# Antibody mutations against an anti-sigma factor antagonist

The target is an anti-sigma factor antagonist from Bacteria candidate phyla: MRFTVEIRDGVLLVSLLADLTFDWFMEFDEQIRQALAPQVTHGILDLSRAHHLDSSGLGVIARLHRDLKARGGGLILAGVVPPIDNLLQMVGFHHHLRMYPTLEEALATLRLAPRTPQN

Starting antibody Fv, with heavy (HC) and light (LC) chains each numbered sequentially: VH: QVQLVQSGAEVRKPGASTKVSCKASGYTFTSYYMHWVRQAPGQGLEWMGIIYPGGGEPTYAQKLQGRVTMTRDTSTSTVYMELSSLRSEDTAVYYCARDLNGYYSFDWILGYWGQGTLVTVSS VL: QSVLTQPSSVSGTPGQRVTISCSGSSSNIGIFGVNWYQQLPGTAPKLLIYGNNKRPSGVPDRFSGSKSGTSASLAISGLQSEDEADYYCAAMEVLEYASVFGGGTKLTVL

In silico complex, binder last:
């Protein structure tokens, strides 16, 4: 499995288990679209287990953030540490969406309880 | 062969709406993105938005958000672009353009273009 | 005002080589392929180059493209009078989730 998706207390929670790349970004995008109910306005994308994003991965993140912003919310990035942090800042994402080094920090901004380990 | 045939020229008054059609043939309509691009007289190209006829919501250029709507009819292989609250600066040739790639992608290469539709907004 | 910057005009004589520059940023040309469109007077644009340097079928090999960092260039060798047109660069802009165009370059063949 390359990613997990859940809705918790009206928030989209997504964890990458591998690098989000050209090979599977369409499956990722489709699963996210299926999980988004109309009332969901915010999401957290946990990047802690990814080491690289190609142009497809960056594009999907941008689309998801734009979709959530159109609903009055936005996407928060978690697990943003080097080298992913350096990449995202070079592109300029830090000016457009919130990024945190840990999932716990991201969850706290939306007042969500820490995630259970087995999810 | 890929063909994109657009509806005819229109004249509109400020405050009205226009709806331009783009009928596609020569390929699997639901497998490729369709873009809309406009060009005011003597000006450059301006991207307006993108729709995937296979599903999902369109994405619009930020400056047009709230005034533009893109829809599709898979039974006639036709994409529509509707622009509301027209102003004189909306006078332009409007183009549909099919993406070159055969699936959802971010390269956005406008490979095939319609003939263009002149929309004139005058009082 | 255009996100990608092109010279407004370039000129050359038949047989010469001309280049058209396109300057962008790390959020567009820096991570996505650059496309070039040719627009002859009174016609719809036509795809000339995609993915920085690839030619679609039917485009002569005297048209070539390149990219370095956040800048791109279109080269036309063996310039011909029918090359007189407007040329646009374009790329995906990830921060706005949009396609962006240069302002266009009018090529005049003297």
């Amino acid at each position: 499995m390359r990613f997990t998706v859940e809705i918790r207390d009206g928030v989209l929670l997504v964890s990458l288990l591998a690098d989000l790349t050209f090979d599977w970004f369409m499956e990722f995008d489709e699963q996210i679209r299926q999980a988004l109910a109309p009332q969901v306005t915010h999401g957290i994308l946990d990047l802690s287990r990814a080491h690289h994003l190609d142009s497809s991965g960056l594009g999907v993140i941008a689309r998801l953030h734009r979709d959530l912003k159109a609903r009055g919310g936005g996407l928060i990035l978690a697990g943003v540490v080097p080298p992913i942090d350096n990449l995202l800042q070079m592109v300029g994402f830090h000016h457009h969406l919130r990024m945190y080094p840990t999932l716990e920090e991201a969850l706290a901004t939306l007042r969500l309880a820490p995630r259970t380990p087995q999810n | 062969q890929v063909q994109l045939v657009q509806s005819g020229a229109e004249v509109r008054k400020p405050g009205a709406s226009t709806k331009v059609s783009c009928k596609a043939s020569g390929y699997t309509f639901t497998s490729y993105y369709m873009h809309w691009v406009r060009q005011a007289p003597g000006q450059g190209l301006e991207w307006m938005g993108i729709i995937y006829p296979g599903g999902g919501e369109p994405t619009y250029a930020q400056k047009l958000q709230g005034r533009v709507t893109m829809t599709r009819d898979t039974s006639t292989s036709t994409v529509y672009m509707e622009l509301s609250s027209l102003r004189s600066e909306d006078t332009a040739v409007y183009y549909c353009a099919r993406d070159l790639n055969g699936y959802y992608s971010f390269d956005w290469i406008l490979g095939y273009w319609g003939q263009g539709t002149l929309v004139t907004v005058s009082s | 005002q255009s996100v990608l910057t092109q010279p407004s005009s370039v000129s050359g004589t038949p047989g010469q080589r001309v280049t058209i520059s396109c300057s962008g940023s790390s959020s567009n040309i820096g991570i996505f392929g650059v496309n070039w469109y040719q627009q002859l007077p009174g016609t719809a644009p036509k795809l000339l180059i995609y993915g920085n340097n690839k030619r679609p079928s039917g485009v002569p090999d005297r048209f070539s493209g390149s990219k370095s960092g956040t800048s791109a260039s279109l080269a036309i060798s063996g310039l011909q009078s029918e090359d007189e047109a407007d040329y646009y660069c374009a790329a995906m802009e990830v921060l706005e989730y949009a396609s962006v165009f240069g302002g266009g370059t009018k090529l005049t063949v003297l």

All structures and outcomes here come from comparing computer predictions, and none is measured.

## Trial 1

Problem: What does HC Y33I/E57F, in CDR-H1 and CDR-H2, do to the starting design?

Solution: Predicted binding is stronger, and this variant becomes the reference, the best design so far, on which later mutations build. HC I33 gives up the tyrosine's faint contact with target R63, while HC F57 grazes target R33 and R71, where the glutamate had no steady partner. HC Y52 also settles against target R63, and LC L95 against target V91. The added packing may explain the gain, but neither mutation is tested alone.

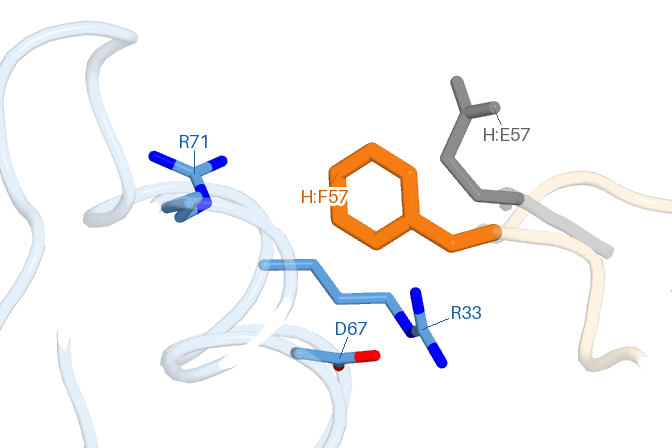
HC E57F is shown with target R33, D67 and R71, with the old side chain gray, the new one orange and target residues blue. In every panel, a dashed line is a polar contact in that particular model; a bond that most other predictions lack is treated as absent in the text.

## Trial 2

Problem: How does HC F57Y combined with LC I31Y/F32Y/L95G fare?

Solution: Predicted binding is far weaker, and the variant cannot be placed reliably on the target. In the reference, LC I31 and F32 in CDR-L1 rest on target V91 and S55 respectively, and LC L95 in CDR-L3 covers target V91, G92, F93 and H96. Glycine would leave that largely nonpolar patch uncovered, though any of the mutations could contribute.

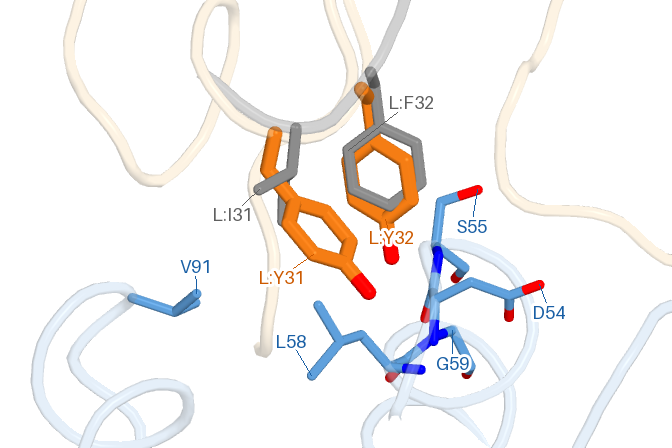
LC I31Y/F32Y is overlaid on the reference pose beside target D54, S55, L58, G59 and V91.

## Trial 3

Problem: What follows from LC S27E in CDR-L1?

Solution: The mutation is predicted to diminish binding sharply. The serine lies against target V91, whereas the glutamate variant has no dependable pose. A longer, charged side chain probably suits this nonpolar neighbor poorly.

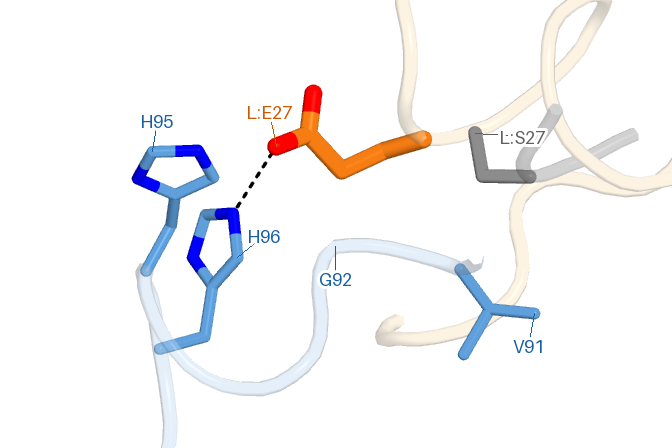
LC S27E appears with target V91, G92, H95 and H96.

## Trial 4

Problem: How does LC Y97L in CDR-L3 compare with the reference?

Solution: Its predicted binding is weaker. Leucine keeps the tyrosine's packing against target A62 and R63 but loses the hydrogen bond to R63. The missing hydroxyl, the missing ring or both may account for the decline.

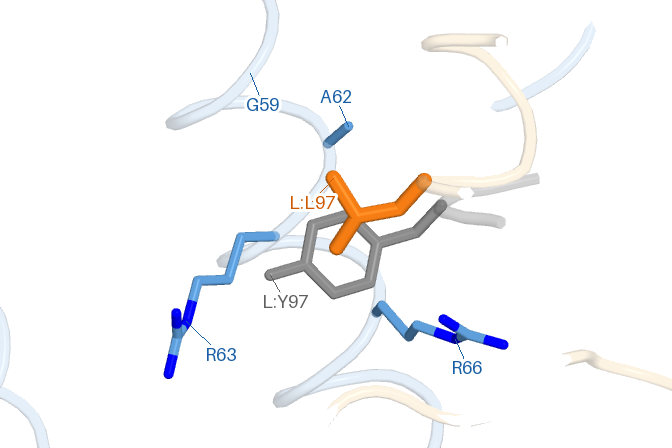
LC Y97L is drawn with target G59, A62, R63 and R66.

## Trial 5

Problem: What is the effect of HC Y104E in CDR-H3?

Solution: It is predicted to diminish binding. The tyrosine lies across target F25, M26 and D29 on a helix, while the glutamate meets only target F22 in a loop. HC Y103 picks up target M26, apparently without making up the loss. An aromatic ring likely fits better than an acid on a greasy surface bordered by aspartate.

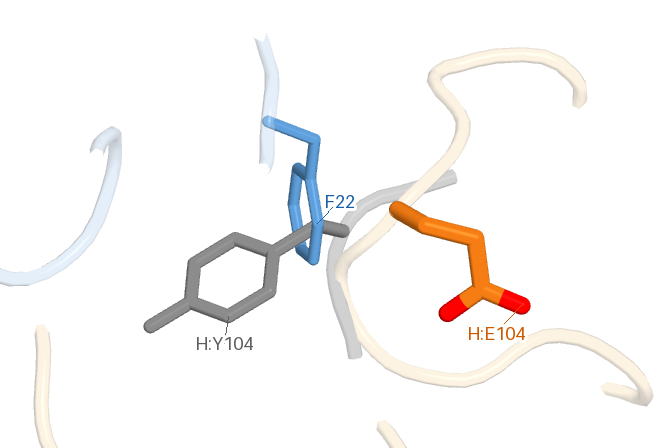
HC Y104E is shown beside target F22, with the old binder overlaid on the new pose.

## Trial 6

Problem: What happens with HC G56D/F106V plus LC L95T/Y97D?

Solution: Predicted binding falls steeply, and no trustworthy pose emerges. In the reference, HC G56 only brushes target R33, but HC F106 in CDR-H3 spans target F25, S56, G59, V60 and R63. LC L95 covers the patch around target F93, and LC Y97 lies on target A62 and R63. Shrinking these large side chains together probably removes much buried surface, although their shares cannot be separated.

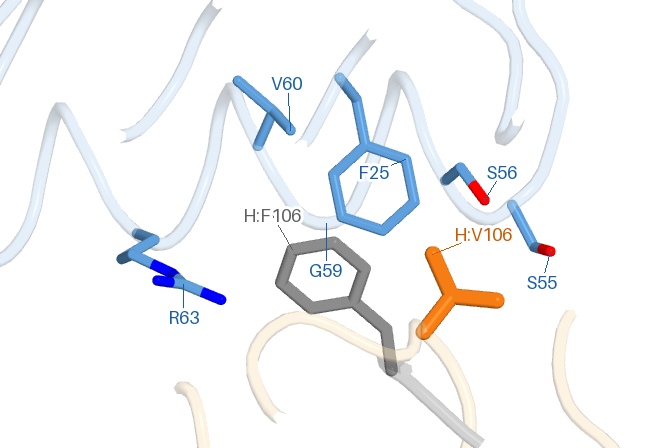
HC F106V is overlaid on the reference pose among target F25, S55, S56, G59, V60 and R63.

## Trial 7

Problem: What does LC L95N do on its own?

Solution: It leaves predicted binding much weaker. Asparagine retains the leucine's contacts with target F93 and H96, but trades packing on target V91 and G92 for a hydrogen bond to the V91 backbone. The side chains are similar in size, so polarity is the likely problem: the new bond may not repay the cost of taking an amide out of water.

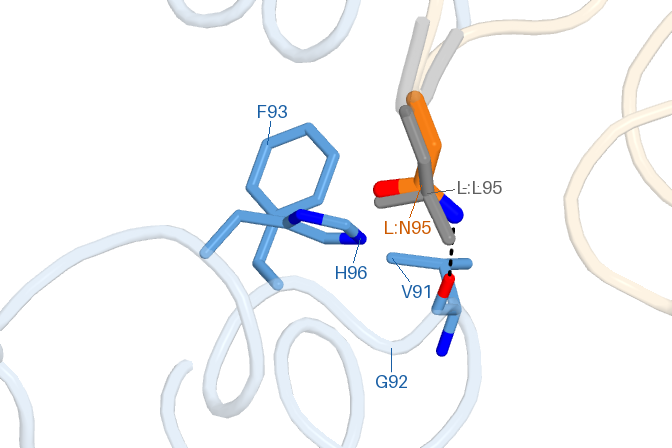
LC L95N appears with target V91, G92, F93 and H96.

## Trial 8

Problem: How does HC G56Y in CDR-H2 fare?

Solution: It is predicted to boost binding and joins the reference. Where glycine merely skimmed target R33, tyrosine rests against target D29, I32 and R63 and hydrogen-bonds to target D67. The ring seems to fill unused space while its hydroxyl finds a polar partner. That apparently outweighs losing both HC Y52's packing and LC Y97's hydrogen bond with target R63.

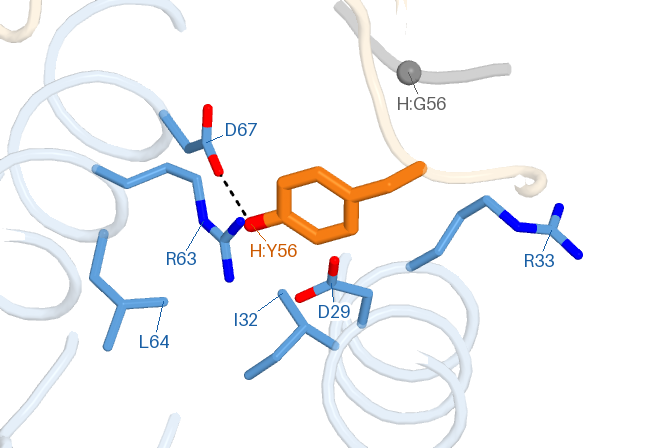
HC G56Y is drawn with target D29, I32, R33, R63, L64 and D67.

## Trial 9

Problem: What comes of HC G54R/G102P/S105Q/D107Q, across CDR-H2 and CDR-H3?

Solution: Predicted binding is stronger, and the whole set enters the reference. Direct contacts explain little: HC positions 54 and 102 have no lasting partner before or after, and a slight touch on target S55 passes from HC D107 to Q105.

The pose shifts, however. HC Y52 gains target M26 and HC Y56 gains target F25 and M26, while HC F106 leaves target F25, S56 and V60. Replacing glycines, especially with proline, may restrict the loops to this arrangement, but no single mutation can take the credit.

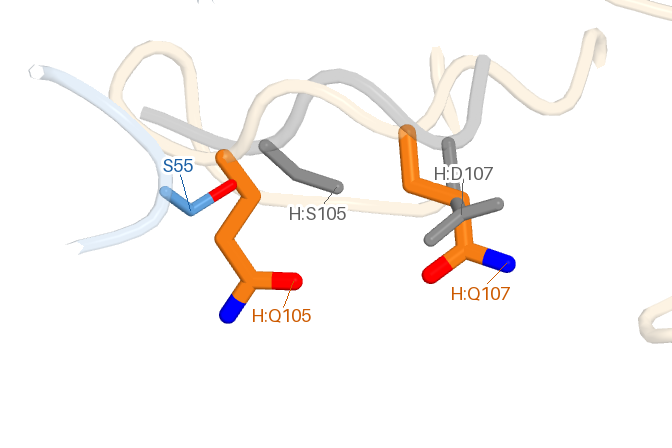
HC S105Q/D107Q is shown near target S55, with the old binder overlaid on the new pose.

## Trial 10

Problem: How does the reference respond to LC F32A?

Solution: Predicted binding becomes far weaker. Local contacts do not explain this, since the phenylalanine now has no steady target partner and alanine just grazes target S55. Farther away, HC Y56 loses target F25, and HC F57 and P58 lose their backbone hydrogen bonds to target R63. The ring may support the interface indirectly.

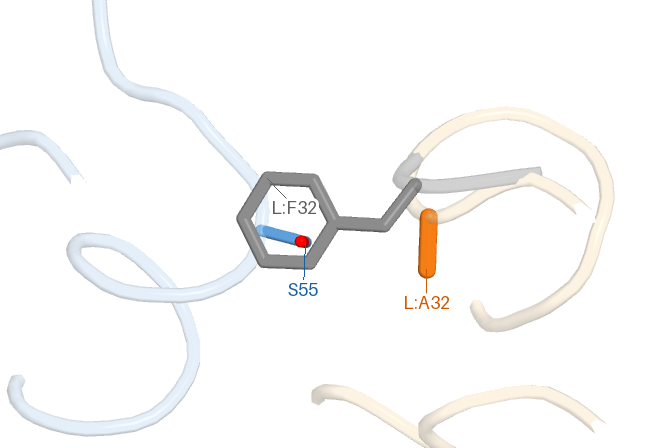
LC F32A is shown near target S55, with the old binder overlaid on the new pose.

## Trial 11

Problem: What is the result of HC G55N in CDR-H2?

Solution: Binding is predicted to diminish greatly, with no reliable placement on the target. The glycine's marginal contact with target E30 hardly accounts for that. Glycine may instead allow a backbone turn that positions neighboring HC Y56 and F57.

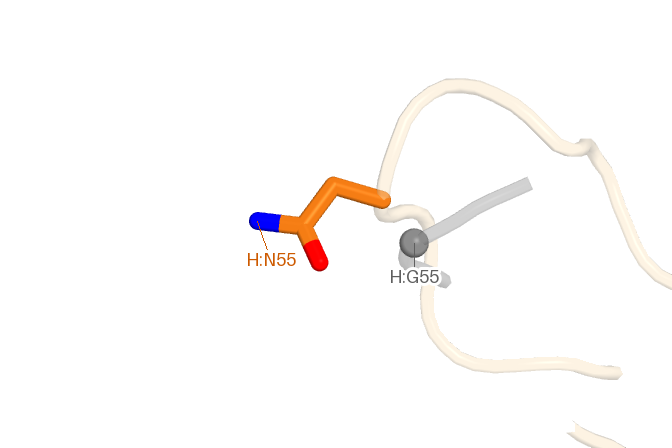
HC G55N is shown with no target residue near enough to draw.

## Trial 12

Problem: What does LC G30L in CDR-L1 change?

Solution: Predicted binding is much weaker. Glycine lightly touches target V91, whereas leucine sits against target M90 in a shifted pose. LC S26 gains a hydrogen bond to the target M90 backbone, LC F32 meets target S55, and HC F106 regains target F25.

In exchange, HC F106 loses target L58 and its backbone hydrogen bond to target S55, and HC P58 loses its bond to target R63. The added bulk seems to push the antibody into a poorer fit.

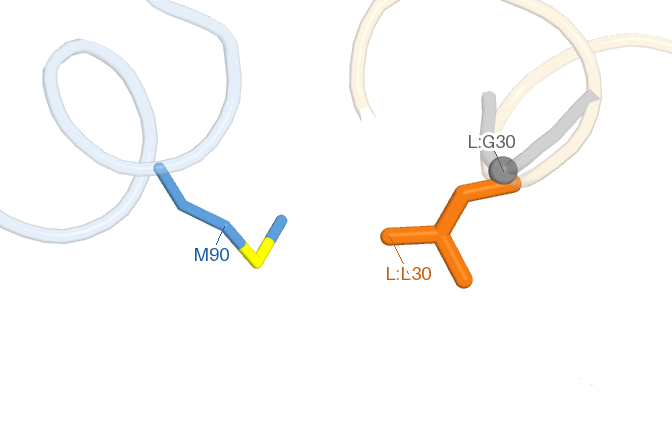
LC G30L is shown beside target M90, with the old binder overlaid on the new pose.

## Trial 13

Problem: How does the pair LC G30L/I31V perform?

Solution: Predicted binding drops far below that of the reference, and the pose is uncertain. The original residues only skirt the target, LC G30 at V91 and LC I31 at V91, G92, F93 and H96. LC G30L is damaging alone, and valine does not rescue it.

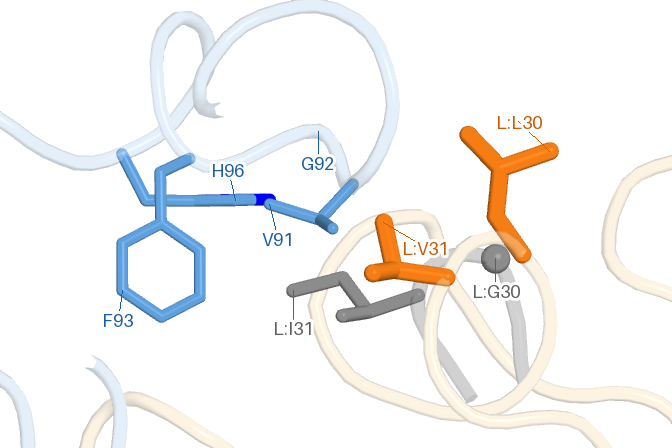
LC G30L/I31V is overlaid on the reference pose near target V91, G92, F93 and H96.

## Trial 14

Problem: What happens when HC Y56G accompanies LC I31V?

Solution: The pair is predicted to diminish binding severely, leaving no credible pose. In the reference, HC Y56 lies over target F25, M26, D29 and E30 and hydrogen-bonds to D29. Losing that side chain likely matters more than trimming LC I31 at the fringe of the target F93 patch, though neither is isolated here.

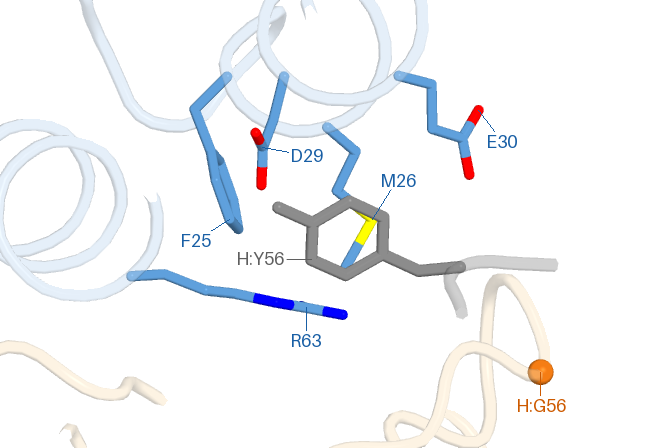
HC Y56G is overlaid on the reference pose with target F25, M26, D29, E30 and R63.

## Trial 15

Problem: What does HC Y56G do alongside LC F32A?

Solution: Predicted binding is far weaker, with no convincing model of the complex. The variant removes the tyrosine covering target F25, M26, D29 and E30. LC F32A is already costly alone, despite the ring's lack of steady target contact, so both mutations plausibly contribute.

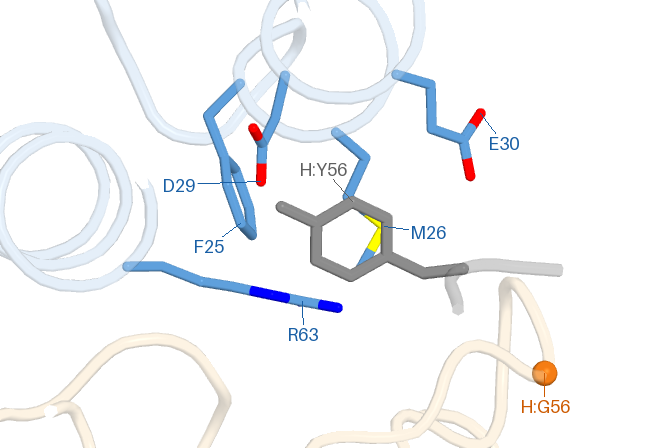
HC Y56G, placed on the reference pose, appears with target F25, M26, D29, E30 and R63.

## Trial 16

Problem: How does HC Y56G/Y103N compare with the reference?

Solution: A large loss of binding is predicted, and the pose is unresolved. HC Y56 in CDR-H2 and Y103 in CDR-H3 both lean on target F25 and M26. Glycine and asparagine probably leave that hydrophobic surface poorly covered, but the separate cost of HC Y103N is unknown.

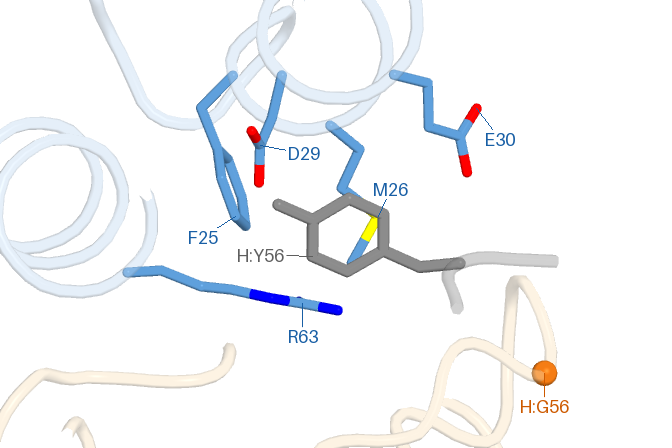
Target F25, M26, D29, E30 and R63 are drawn with HC Y56G, set onto the reference pose.

## Trial 17

Problem: What is the effect of HC G55S/T59N with LC I31V/Y97D?

Solution: Predicted binding is much weaker, without a dependable pose. In the reference, HC T59 hydrogen-bonds to target R63, and LC Y97 lies along target G59, A62, R63 and R66. HC G55 and LC I31 make only glancing contacts. Aspartate could attract the arginines but offers little of the tyrosine's surface, and replacing HC G55 may disturb its loop. The causes cannot be separated.

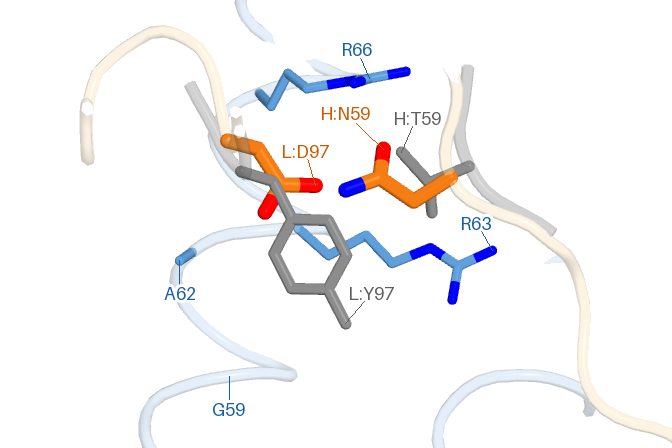
LC Y97D and HC T59N are overlaid on the reference pose with target G59, A62, R63 and R66.

## What this target wants

The best design is the reference from trial 9, which carries HC Y33I/G54R/G56Y/E57F/G102P/S105Q/D107Q and an unchanged LC. Its predicted binding is far stronger than that of the starting design, and its interface is modelled with confidence.

Final sequence: VH: QVQLVQSGAEVRKPGASTKVSCKASGYTFTSYIMHWVRQAPGQGLEWMGIIYPRGYFPTYAQKLQGRVTMTRDTSTSTVYMELSSLRSEDTAVYYCARDLNPYYQFQWILGYWGQGTLVTVSS VL: QSVLTQPSSVSGTPGQRVTISCSGSSSNIGIFGVNWYQQLPGTAPKLLIYGNNKRPSGVPDRFSGSKSGTSASLAISGLQSEDEADYYCAAMEVLEYASVFGGGTKLTVL

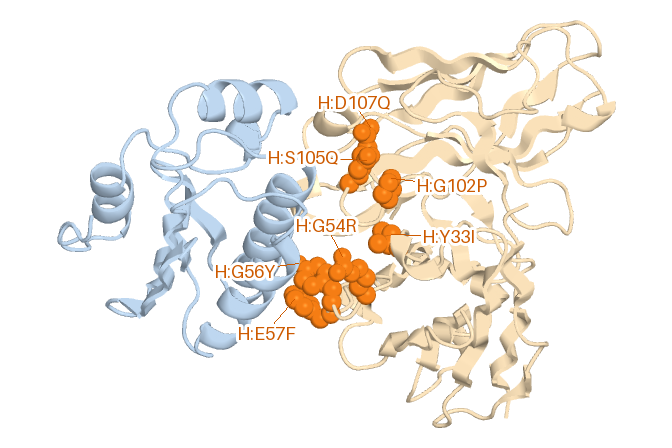
The final complex shows the target in pale blue and the binder in pale orange, with side chains that differ from the start as orange spheres.

The predictions favor aromatic cover for target F22, F25 and M26, supplied by HC Y52, Y56, Y103 and Y104. HC Y56, which also hydrogen-bonds to target D29, is the only gain traced to a single mutation.

Along the target helix from S55 to K69, they favor large rings at HC F106 and LC Y97, surrounded by polar partners. HC T59 and the backbones of HC F57 and P58 hydrogen-bond to target R63, the HC Y60 backbone bonds to target R66, and LC E96 forms a salt bridge with target K69.

Around target F93, they favor nonpolar side chains at LC V94 and L95, with small residues nearby, where LC S26 and S27 hydrogen-bond to target H96.

The predictions disfavor a polar residue at LC 95, glutamate at LC 27 or HC 104, and bulk at LC 30. They also favor keeping HC G55 and LC F32, which hardly meet the target but may hold the binding loops in shape.